Our target is a DUF2147 domain-containing protein from the bacterium Candidatus Opimibacter skivensis, and the sequence we work with may be one domain of it. Here is the target sequence: MKTLLSTLIFFLMGLTSIYPQDYSLVGTWQGTKDGETGKFIFDKKGYAIMDQGGEKIGGKKYIAQGMTLKVIYDVNPTTDPKTIDFIIKKVDDDTEITRMVGIYKFVNEKTLILNLNTLDKVRPRKFDPHGEDQIVLSKIR

The site is a patch of beta strands with loops beside it. The strands offer many greasy side chains, among them Met50, Ile57, Val71, Phe86, Ile88 and Met100. The loops are more polar and carry acids, Asp34, Glu132 and Asp133, with Leu119 as a greasy exception.

The binder is a nanobody, a single antibody domain that usually grips its target with three loops, CDR1, CDR2 and CDR3. We count residues straight along each chain, not by an antibody scheme. The starting design reads: EVQLVESGGGLVQTGDSLRLSCAASGSTGNFSLMAWFRQAPGKQRELVARVSLSKKTKYADFAKVRFTISRDTAKQTVYLQMSSLRPEDTAVYYCAVTLQFLVYWGQGTQVTVSS

Predicted complex (target, then binder):
């Protein structure tokens, strides 16, 4: 009993110590999909930018279809898989226009796997290394 | 402004083929995804197929064998070739495209498959 109880306490403390919830999305992440290189930029204020070939879209202000818009990212790191939403809102009145729903995981501090549904609001339920919606991203800043 | 014009729907018989087209206009850039959805009476709208700018495709299970999606990037047009049509394929078929985090929808084209 004493040895088993000590082992359990140590194991639980060890799990808490190695629980990598501390990995941060904040930064610039680069990936290549189908021969094209792009970046996702997540800032500390909760804005997301997509950068394709130097052209930045999203963030705290961009123009599309005659609207002034912003893109906010929102995560739930406590679910399995962890979830991420990209929420597109009007800047002037905060109206949500649409959102893109996805899942993410860190392979390590510098490697992120993102699976994002861009057409309908059906959240992916699992990662698929051969799936068309999955991208591997490397942190470059 | 992005505008989508679907065409090619109609009334056909079981076993017939149809080709749907959707021409997109009003954009200076290429759409990242182009897709077809359908909605039968009393049902939720569902994905039929989608195609990326790099020509990667995804199909719903019911469409994998009988339907083919393709796109012509120069014409900003997406096609759905439907073969071996069945009465359960009766629906309004909608074109959809993505640009700059937004999804744009066409007005739809009716496909009716009689016995």

In this design, CDR3 lies over the strands, with Phe101 among the greasy side chains. CDR2 faces the acidic loops: Arg50 pairs with the target's Asp133, and Lys56 with its Asp34. Nobody has measured binding here; the structures and the effects I describe are all computed by a prediction model. We change the protein, compare each variant with the best design so far, which I call the baseline, and move the baseline only when the prediction improves.

We begin in CDR2 with Ser52→Val, which swaps a small polar side chain for a greasy one of similar size. In the baseline, Ser52 has no steady contact with the target. Predicted affinity hardly changes, so the baseline stays put. Val52 finds no steady partner either, and a residue that touches nothing before or after probably has little to offer. Ala35, in CDR1, loses its contact with the target's Leu119, apparently at little cost.

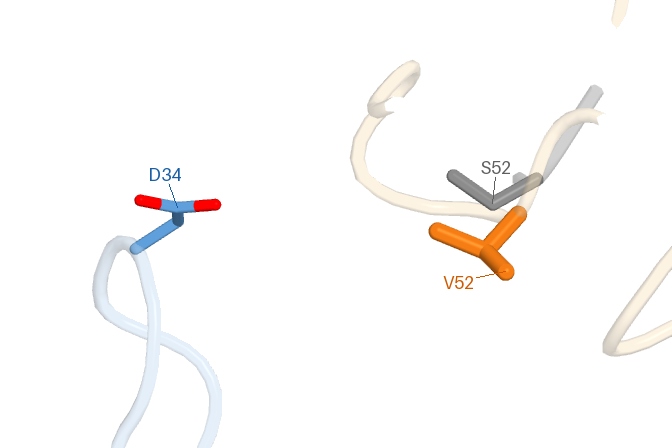
Close-up of Ser52→Val near the target's Asp34, with the old side chain in gray, the new one in orange and the target in blue. Throughout, dashed lines are the polar contacts of just the one model drawn; a bond that most other predictions lack is treated as absent in the text.

Staying in CDR2, the next edit is Lys56→Ser. Lys56 forms a salt bridge with the target's Asp34 and rests against Glu132, and serine is short and uncharged. What would you expect from losing that charge? The modelled interaction is about as strong as before, and the baseline keeps its lysine. Ser56 still touches Glu132, but the salt bridge is gone. A likely reading is that this lysine's salt bridge adds little, perhaps because charges at a protein surface are already well served by water.

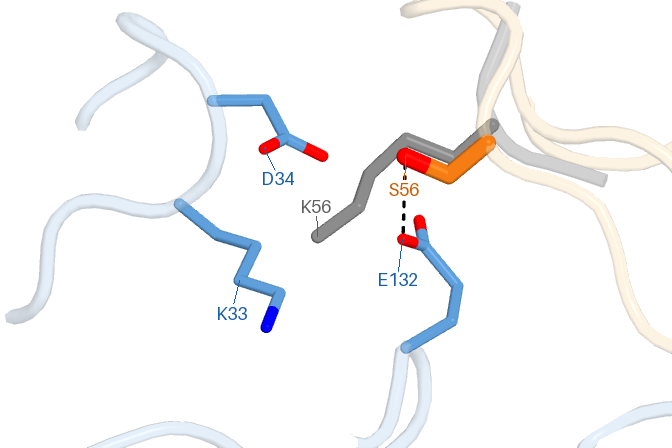
Close-up of Lys56→Ser with the target's Lys33, Asp34 and Glu132.

The other basic residue of CDR2 comes next, in Arg50→Gly. Arg50 does two jobs: its side chain lies against the target's Leu119, and its charge pairs with Asp133. Glycine has no side chain to do either. This variant is expected to be a weaker binder, and Arg50 remains. The model can't place Gly50 with confidence, and both contacts vanish. Losing the charge and the bulk together is the probable cause, though this edit can't tell us which matters more.

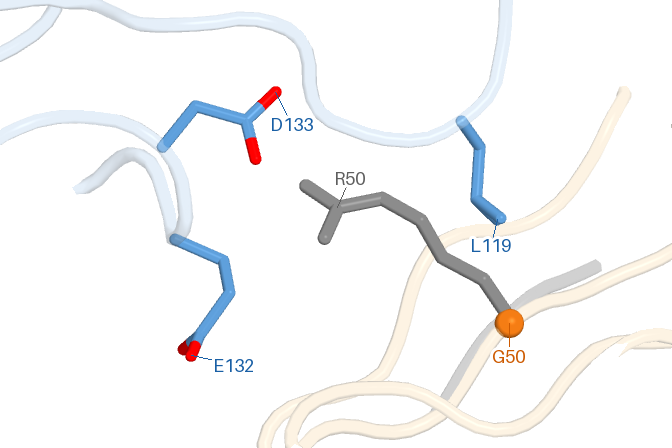
Close-up of Arg50→Gly with the target's Leu119, Glu132 and Asp133.

Now to CDR3, and Phe101→Trp. Phe101 touches Met50, Ile57, Val71, Ile88 and Met100 on the target's strands. Tryptophan is also aromatic, but larger, and its ring carries an NH group. Is there room for it? Predicted binding is stronger, and Trp101 enters the baseline. It keeps all five contacts, adds Phe40, Ala48, Tyr62 and Phe86, and its side chain hydrogen-bonds to the backbone of Ile57. The gain plausibly comes from the larger greasy surface, helped by that polar contact. Next door, Gln100 gives up its contact with Ala64.

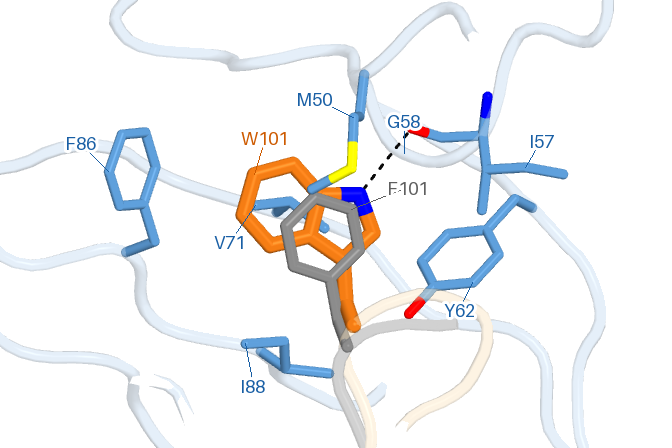
Close-up of Phe101→Trp with the target's Met50, Ile57, Gly58, Tyr62, Val71, Phe86 and Ile88.

With tryptophan in place, we try Thr98→Leu, near the start of CDR3. The binder's Thr98 sits against the target's Leu119, so a greasier side chain sounds reasonable. There is no real shift in predicted affinity, and threonine stays. Leu98 leans on the target's Thr118 instead of Leu119, and the binder's Phe37 loses its contact with Asp120. One contact seems to have been traded for another, with no clear profit.

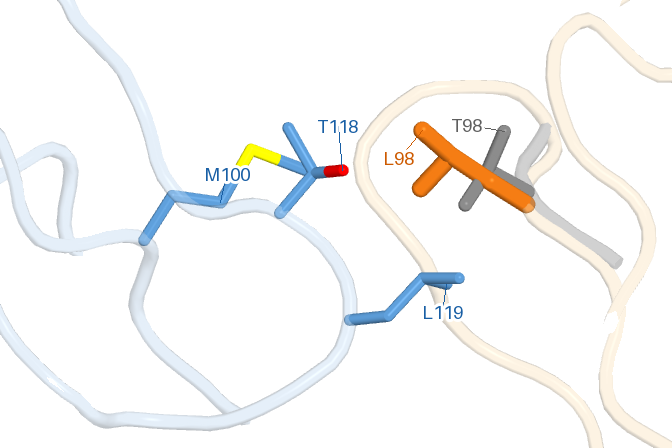
Close-up of Thr98→Leu with the target's Met100, Thr118 and Leu119.

The next variant carries three edits: Gly29→Lys in CDR1, and Leu102→Val and Val103→Ile in CDR3. Gly29 has no steady contact, Leu102 covers the target's Leu69, and Val103 covers its Leu119. The modelled interaction gets much weaker, and none of the three is kept. The whole pose shifts. Lys29 only grazes the target's Gln52 and Glu55, Val102 has just light contact with Ile57 and Tyr62, and Ile103 still reaches Leu119. Phe37 lets go of Asp120, and Trp101 of Tyr62. Valine is shorter than leucine, which may cost cover over Leu69, but three edits at once leave the blame unassigned.

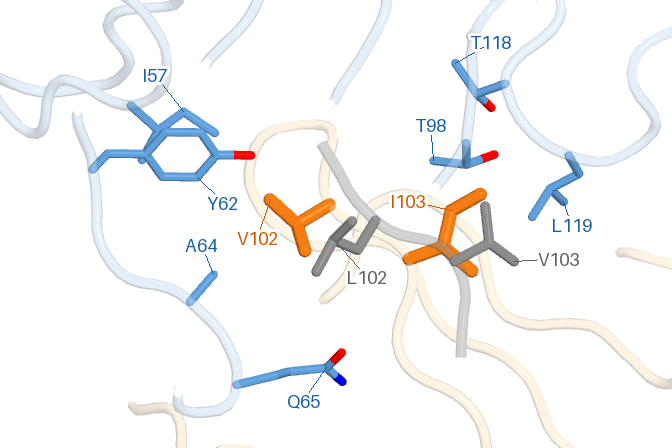
Close-up of Leu102→Val and Val103→Ile with the target's Ile57, Tyr62, Ala64, Gln65, Thr98, Thr118 and Leu119.

Leu102→Val returns, this time paired with Lys55→Gly in CDR2. Leu102 still covers Leu69, while Lys55 has no steady contact. Here too predicted affinity decreases, though less dramatically, and the baseline is unchanged. Val102 makes only slight contact with Tyr62, Leu69 and Ile88, and the binder's Thr98 loses Leu119. Gly55 touches nothing, as the lysine did. The thinner contact at 102 may be part of the story, but the pair can't settle it.

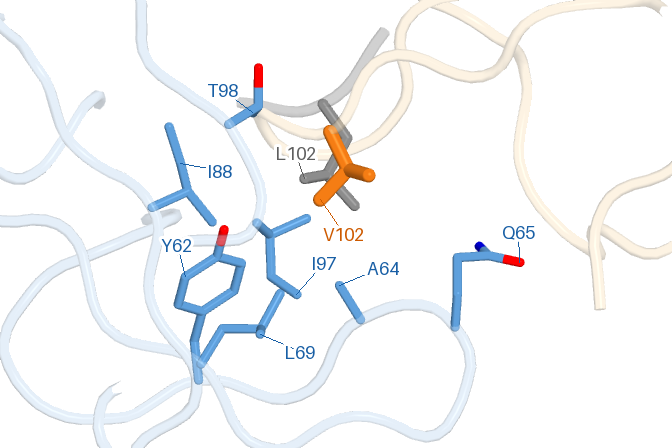
Close-up of Leu102→Val with the target's Tyr62, Ala64, Gln65, Leu69, Ile88, Ile97 and Thr98.

What about going larger at 102? This variant combines Leu102→Phe with Arg50→Ile and Leu53→His in CDR2. Arg50 has its contact with Leu119 and its salt bridge with Asp133, Leu53 just brushes the target's Glu36, and Leu102 sits on Leu69. The result is expected to be a much weaker binder, so all three residues revert. Phe102 keeps Leu69 and gains Ile88, and Ile50 keeps Leu119, but the salt bridge is lost and His53 has no steady contact. Gln100 and Trp101 also lose their contacts with Tyr62. The missing charge at position 50 is a reasonable suspect, not a proven one.

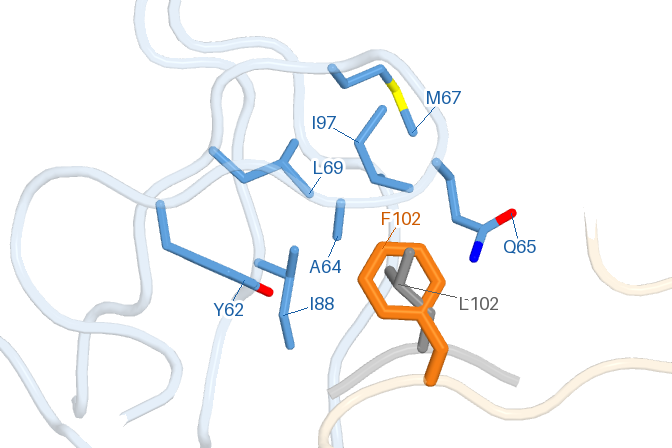
Close-up of Leu102→Phe with the target's Tyr62, Ala64, Gln65, Met67, Leu69, Ile88 and Ile97.

Back to position 101 for a single edit, Trp101→Tyr. The tryptophan touches nine target residues, from Phe40 to Met100, and hydrogen-bonds to the backbone of Ile57. Tyrosine is aromatic and can hydrogen-bond too, but it is smaller. Predicted binding is weaker, and tryptophan holds its place. Tyr101 does make a side-chain hydrogen bond, now to the backbone of Met50, but it no longer touches Phe40, Ala48, Tyr62 or Phe86. The lost greasy contact probably outweighs the bond that remains.

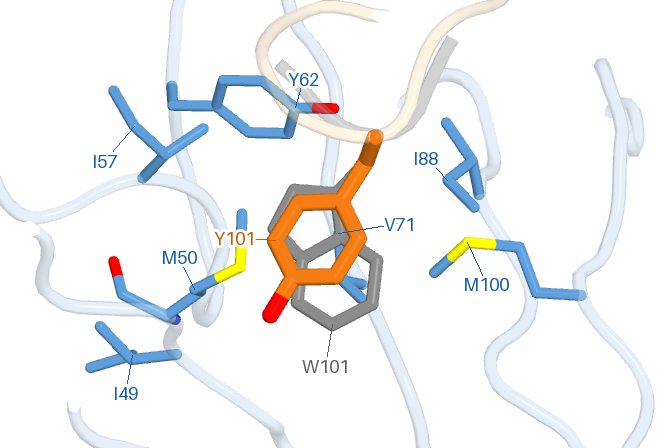
Close-up of Trp101→Tyr with the target's Ile49, Met50, Ile57, Tyr62, Val71, Ile88 and Met100.

Another three edits arrive together: Gly29→Lys, Lys55→Gly and Gln100→Asp. Gly29 and Lys55 have no steady contacts, while Gln100 rests on Ile57 and hydrogen-bonds to Tyr62 through its own backbone. This time the variant is expected to be a stronger binder, and all three edits join the baseline. Lys29 now forms a salt bridge with the target's Glu55. Asp100 keeps both of the glutamine's contacts, Gly55 still touches nothing, and Leu102 gains Gln65. The new pairing of opposite charges is the most visible candidate for the gain, but the edits aren't separated.

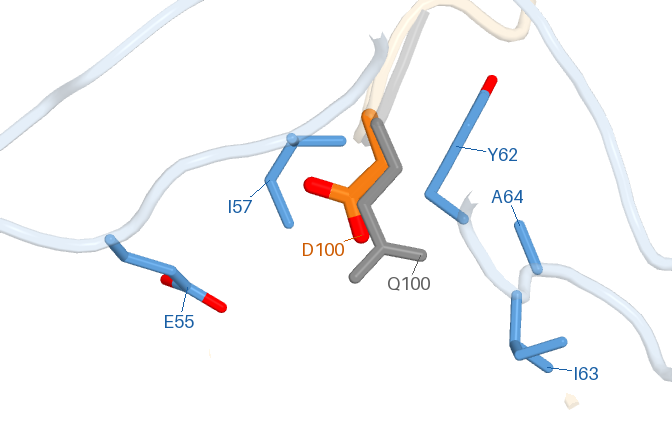
Close-up of Gln100→Asp with the target's Glu55, Ile57, Tyr62, Ile63 and Ala64.

On this new baseline we combine Ser54→Asn in CDR2 with Val103→Arg in CDR3. Ser54 hydrogen-bonds to the target's Asp34, and Val103 covers Leu119. Arginine is far longer and charged, so there is much to gain or lose. In the end predicted affinity stays about level, and neither edit is adopted. Asn54 repeats the serine's contacts. Arg103 still touches Leu119 and adds hydrogen bonds to the target's Thr98 and to the backbone of Arg99, Thr118 and Leu119. Meanwhile, Lys56 loses its salt bridge with Asp34. New bonds and lost ones may roughly cancel, a reminder that more hydrogen bonds don't guarantee a better prediction.

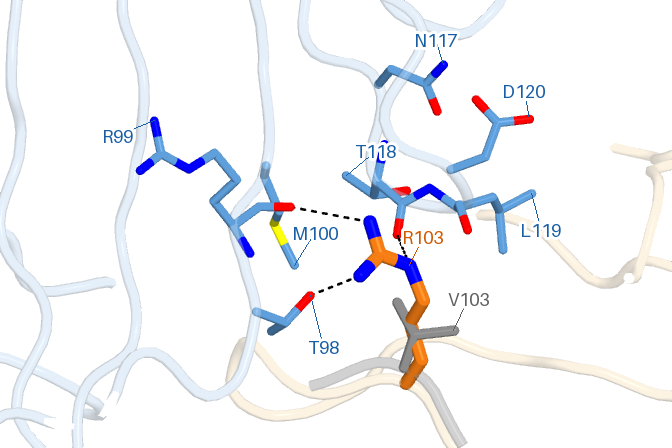
Close-up of Val103→Arg with the target's Thr98, Arg99, Met100, Asn117, Thr118, Leu119 and Asp120.

Position 54 gets a bolder edit on its own, Ser54→Tyr. The serine's contact is that hydrogen bond to Asp34, and tyrosine brings a large aromatic ring. The modelled interaction is essentially unchanged, and serine remains. Tyr54 lies against Asp34 and Glu36 but drops the hydrogen bond. Acidic neighbours give a ring little greasy surface to cover, which may be why the extra size doesn't pay.

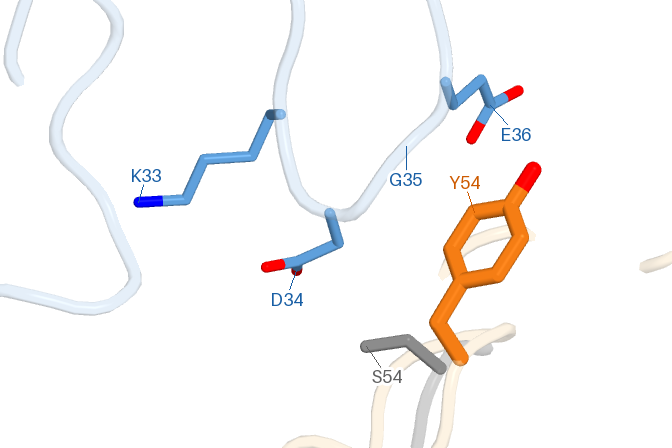
Close-up of Ser54→Tyr with the target's Lys33, Asp34, Gly35 and Glu36.

Leu102→Ser now tests position 102 alone. Leu102 touches Gln65 and Leu69, and serine is both smaller and polar. Predicted binding comes out about the same, and the baseline keeps leucine. Ser102 has only faint contact with Gln65 and Met100. Elsewhere, Lys56 loses Asp34 and Asp100 loses its backbone bond to Tyr62. On contacts alone we would expect a drop, so the contacts don't explain this result.

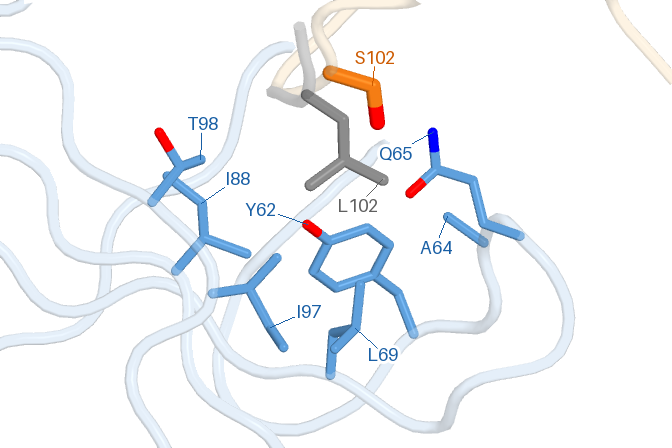
Close-up of Leu102→Ser with the target's Tyr62, Ala64, Gln65, Leu69, Ile88, Ile97 and Thr98.

Three baseline residues change in the next variant: Lys29→Glu, Asp100→Gln and Trp101→Tyr. Lys29 pairs with Glu55, Asp100 holds Ile57 and Tyr62, and Trp101 fills the greasy patch. Predicted affinity falls sharply, and the baseline stands. Glu29 now sits near Glu55, acid beside acid. Gln100 touches only Ala64, and Tyr101 keeps just Met50, Ile57 and Met100. Like charges repel, which probably contributes, but the shrunken contact at 101 may matter as much.

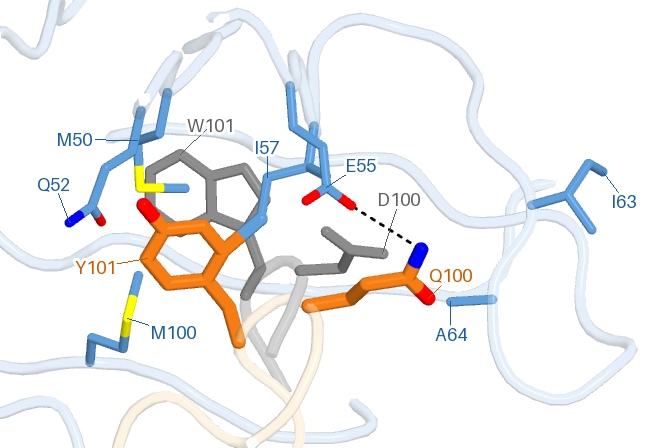
Close-up of Trp101→Tyr and Asp100→Gln with the target's Met50, Gln52, Glu55, Ile57, Ile63, Ala64 and Met100.

Asp100→Gln appears again, now beside Val103→Pro. Asp100 has its contacts with Ile57 and Tyr62, and Val103 covers Leu119. The pair is expected to be a weaker binder, and both residues stay as they were. Gln100 keeps the aspartate's contacts, but Pro103 moves to the target's Thr98. Ala96 picks up Leu119 while Arg50 lets go of it. Proline is rigid and may disturb the loop, although the pairing leaves that open.

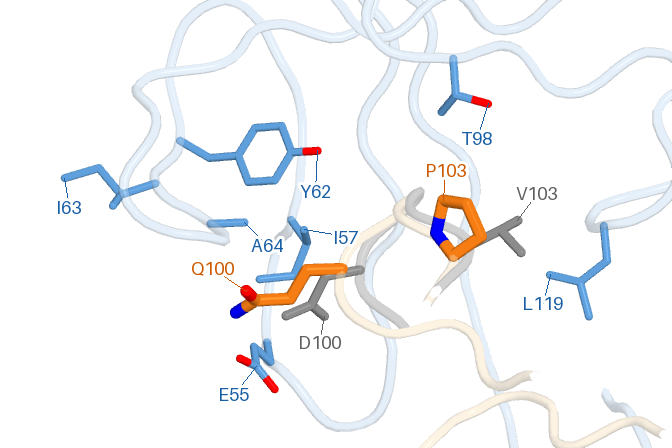
Close-up of Asp100→Gln and Val103→Pro with the target's Glu55, Ile57, Tyr62, Ile63, Ala64, Thr98 and Leu119.

Next come Leu33→Asp in CDR1 and Lys56→Arg in CDR2. Leu33 covers Leu119, and Lys56 pairs with Asp34. One edit gives up a greasy contact, and the other keeps the charge but changes its shape. Predicted binding gets stronger, and both edits are carried forward. Asp33 hydrogen-bonds to Thr118. Arg56 keeps the salt bridge, touches Lys33, Asp34 and Glu132, and its side chain hydrogen-bonds to the backbone of Glu132. Arginine can make several polar contacts at once, which may outweigh its closeness to Lys33, a like charge. How much each edit contributes remains unknown.

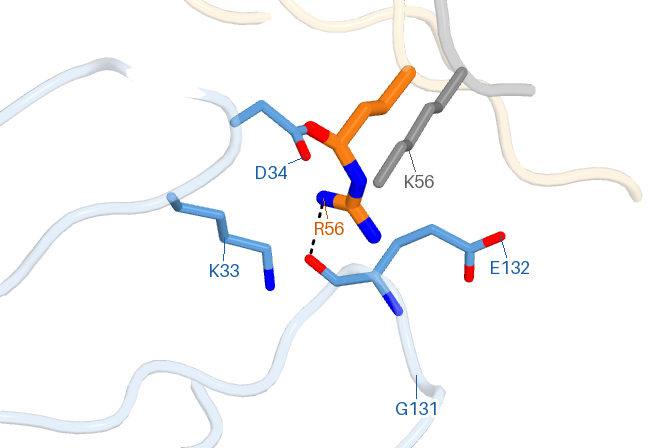
Close-up of Lys56→Arg with the target's Lys33, Asp34, Gly131 and Glu132.

That variant is the last, and it is the best of the series. It differs from the start at six positions, Lys29, Asp33, Gly55, Arg56, Asp100 and Trp101, and is expected to be a much stronger binder than the starting design. Its sequence is: EVQLVESGGGLVQTGDSLRLSCAASGSTKNFSDMAWFRQAPGKQRELVARVSLSGRTKYADFAKVRFTISRDTAKQTVYLQMSSLRPEDTAVYYCAVTLDWLVYWGQGTQVTVSS

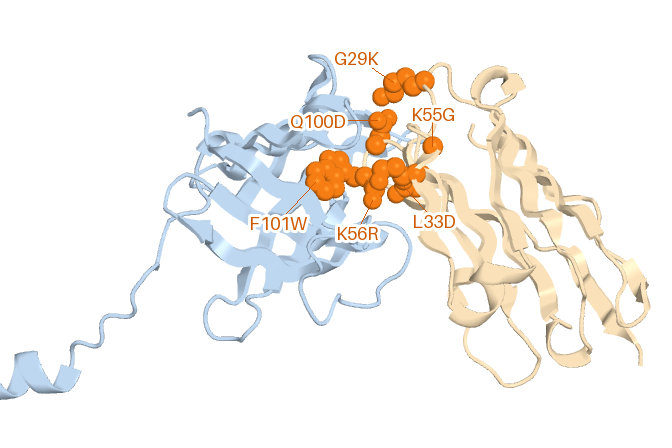
The whole final complex, with the target in pale blue, the binder in pale orange and the side chains that differ from the start as orange spheres.

So what does this target want from a binder, as far as the predictions go? First, a large aromatic side chain over the strands. Position 101 is the clearest lesson, because single edits isolate it: tryptophan is favored over both phenylalanine and tyrosine.

Second, positive charge facing the acids. Arg50 reaches Leu119 and Asp133, and removing it alone weakens the prediction, so the predictions favor keeping it. At 56, arginine arrives in a favorable pair, yet serine in place of lysine costs almost nothing, so a single salt bridge there is no guarantee. Lys29 opposite Glu55 looks sensible, and an acid there looks risky, but 29 never changes alone.

Third, caution around the rest of CDR3. Leucine at 102 is a safe choice: valine and phenylalanine appear only in weaker combinations, though serine alone is tolerated. Valine at 103 serves well against Leu119, and proline there is best avoided, with the doubt that a paired edit deserves. Aspartate at 100 comes in with a stronger variant, and both variants that replace it are weaker, always in company.

Finally, positions 52, 54 and 98 tolerate the single edits tried without rewarding them. The predictions favor spending effort on filling the greasy patch and matching the acidic loops, and they warn against counting contacts as if each were worth the same.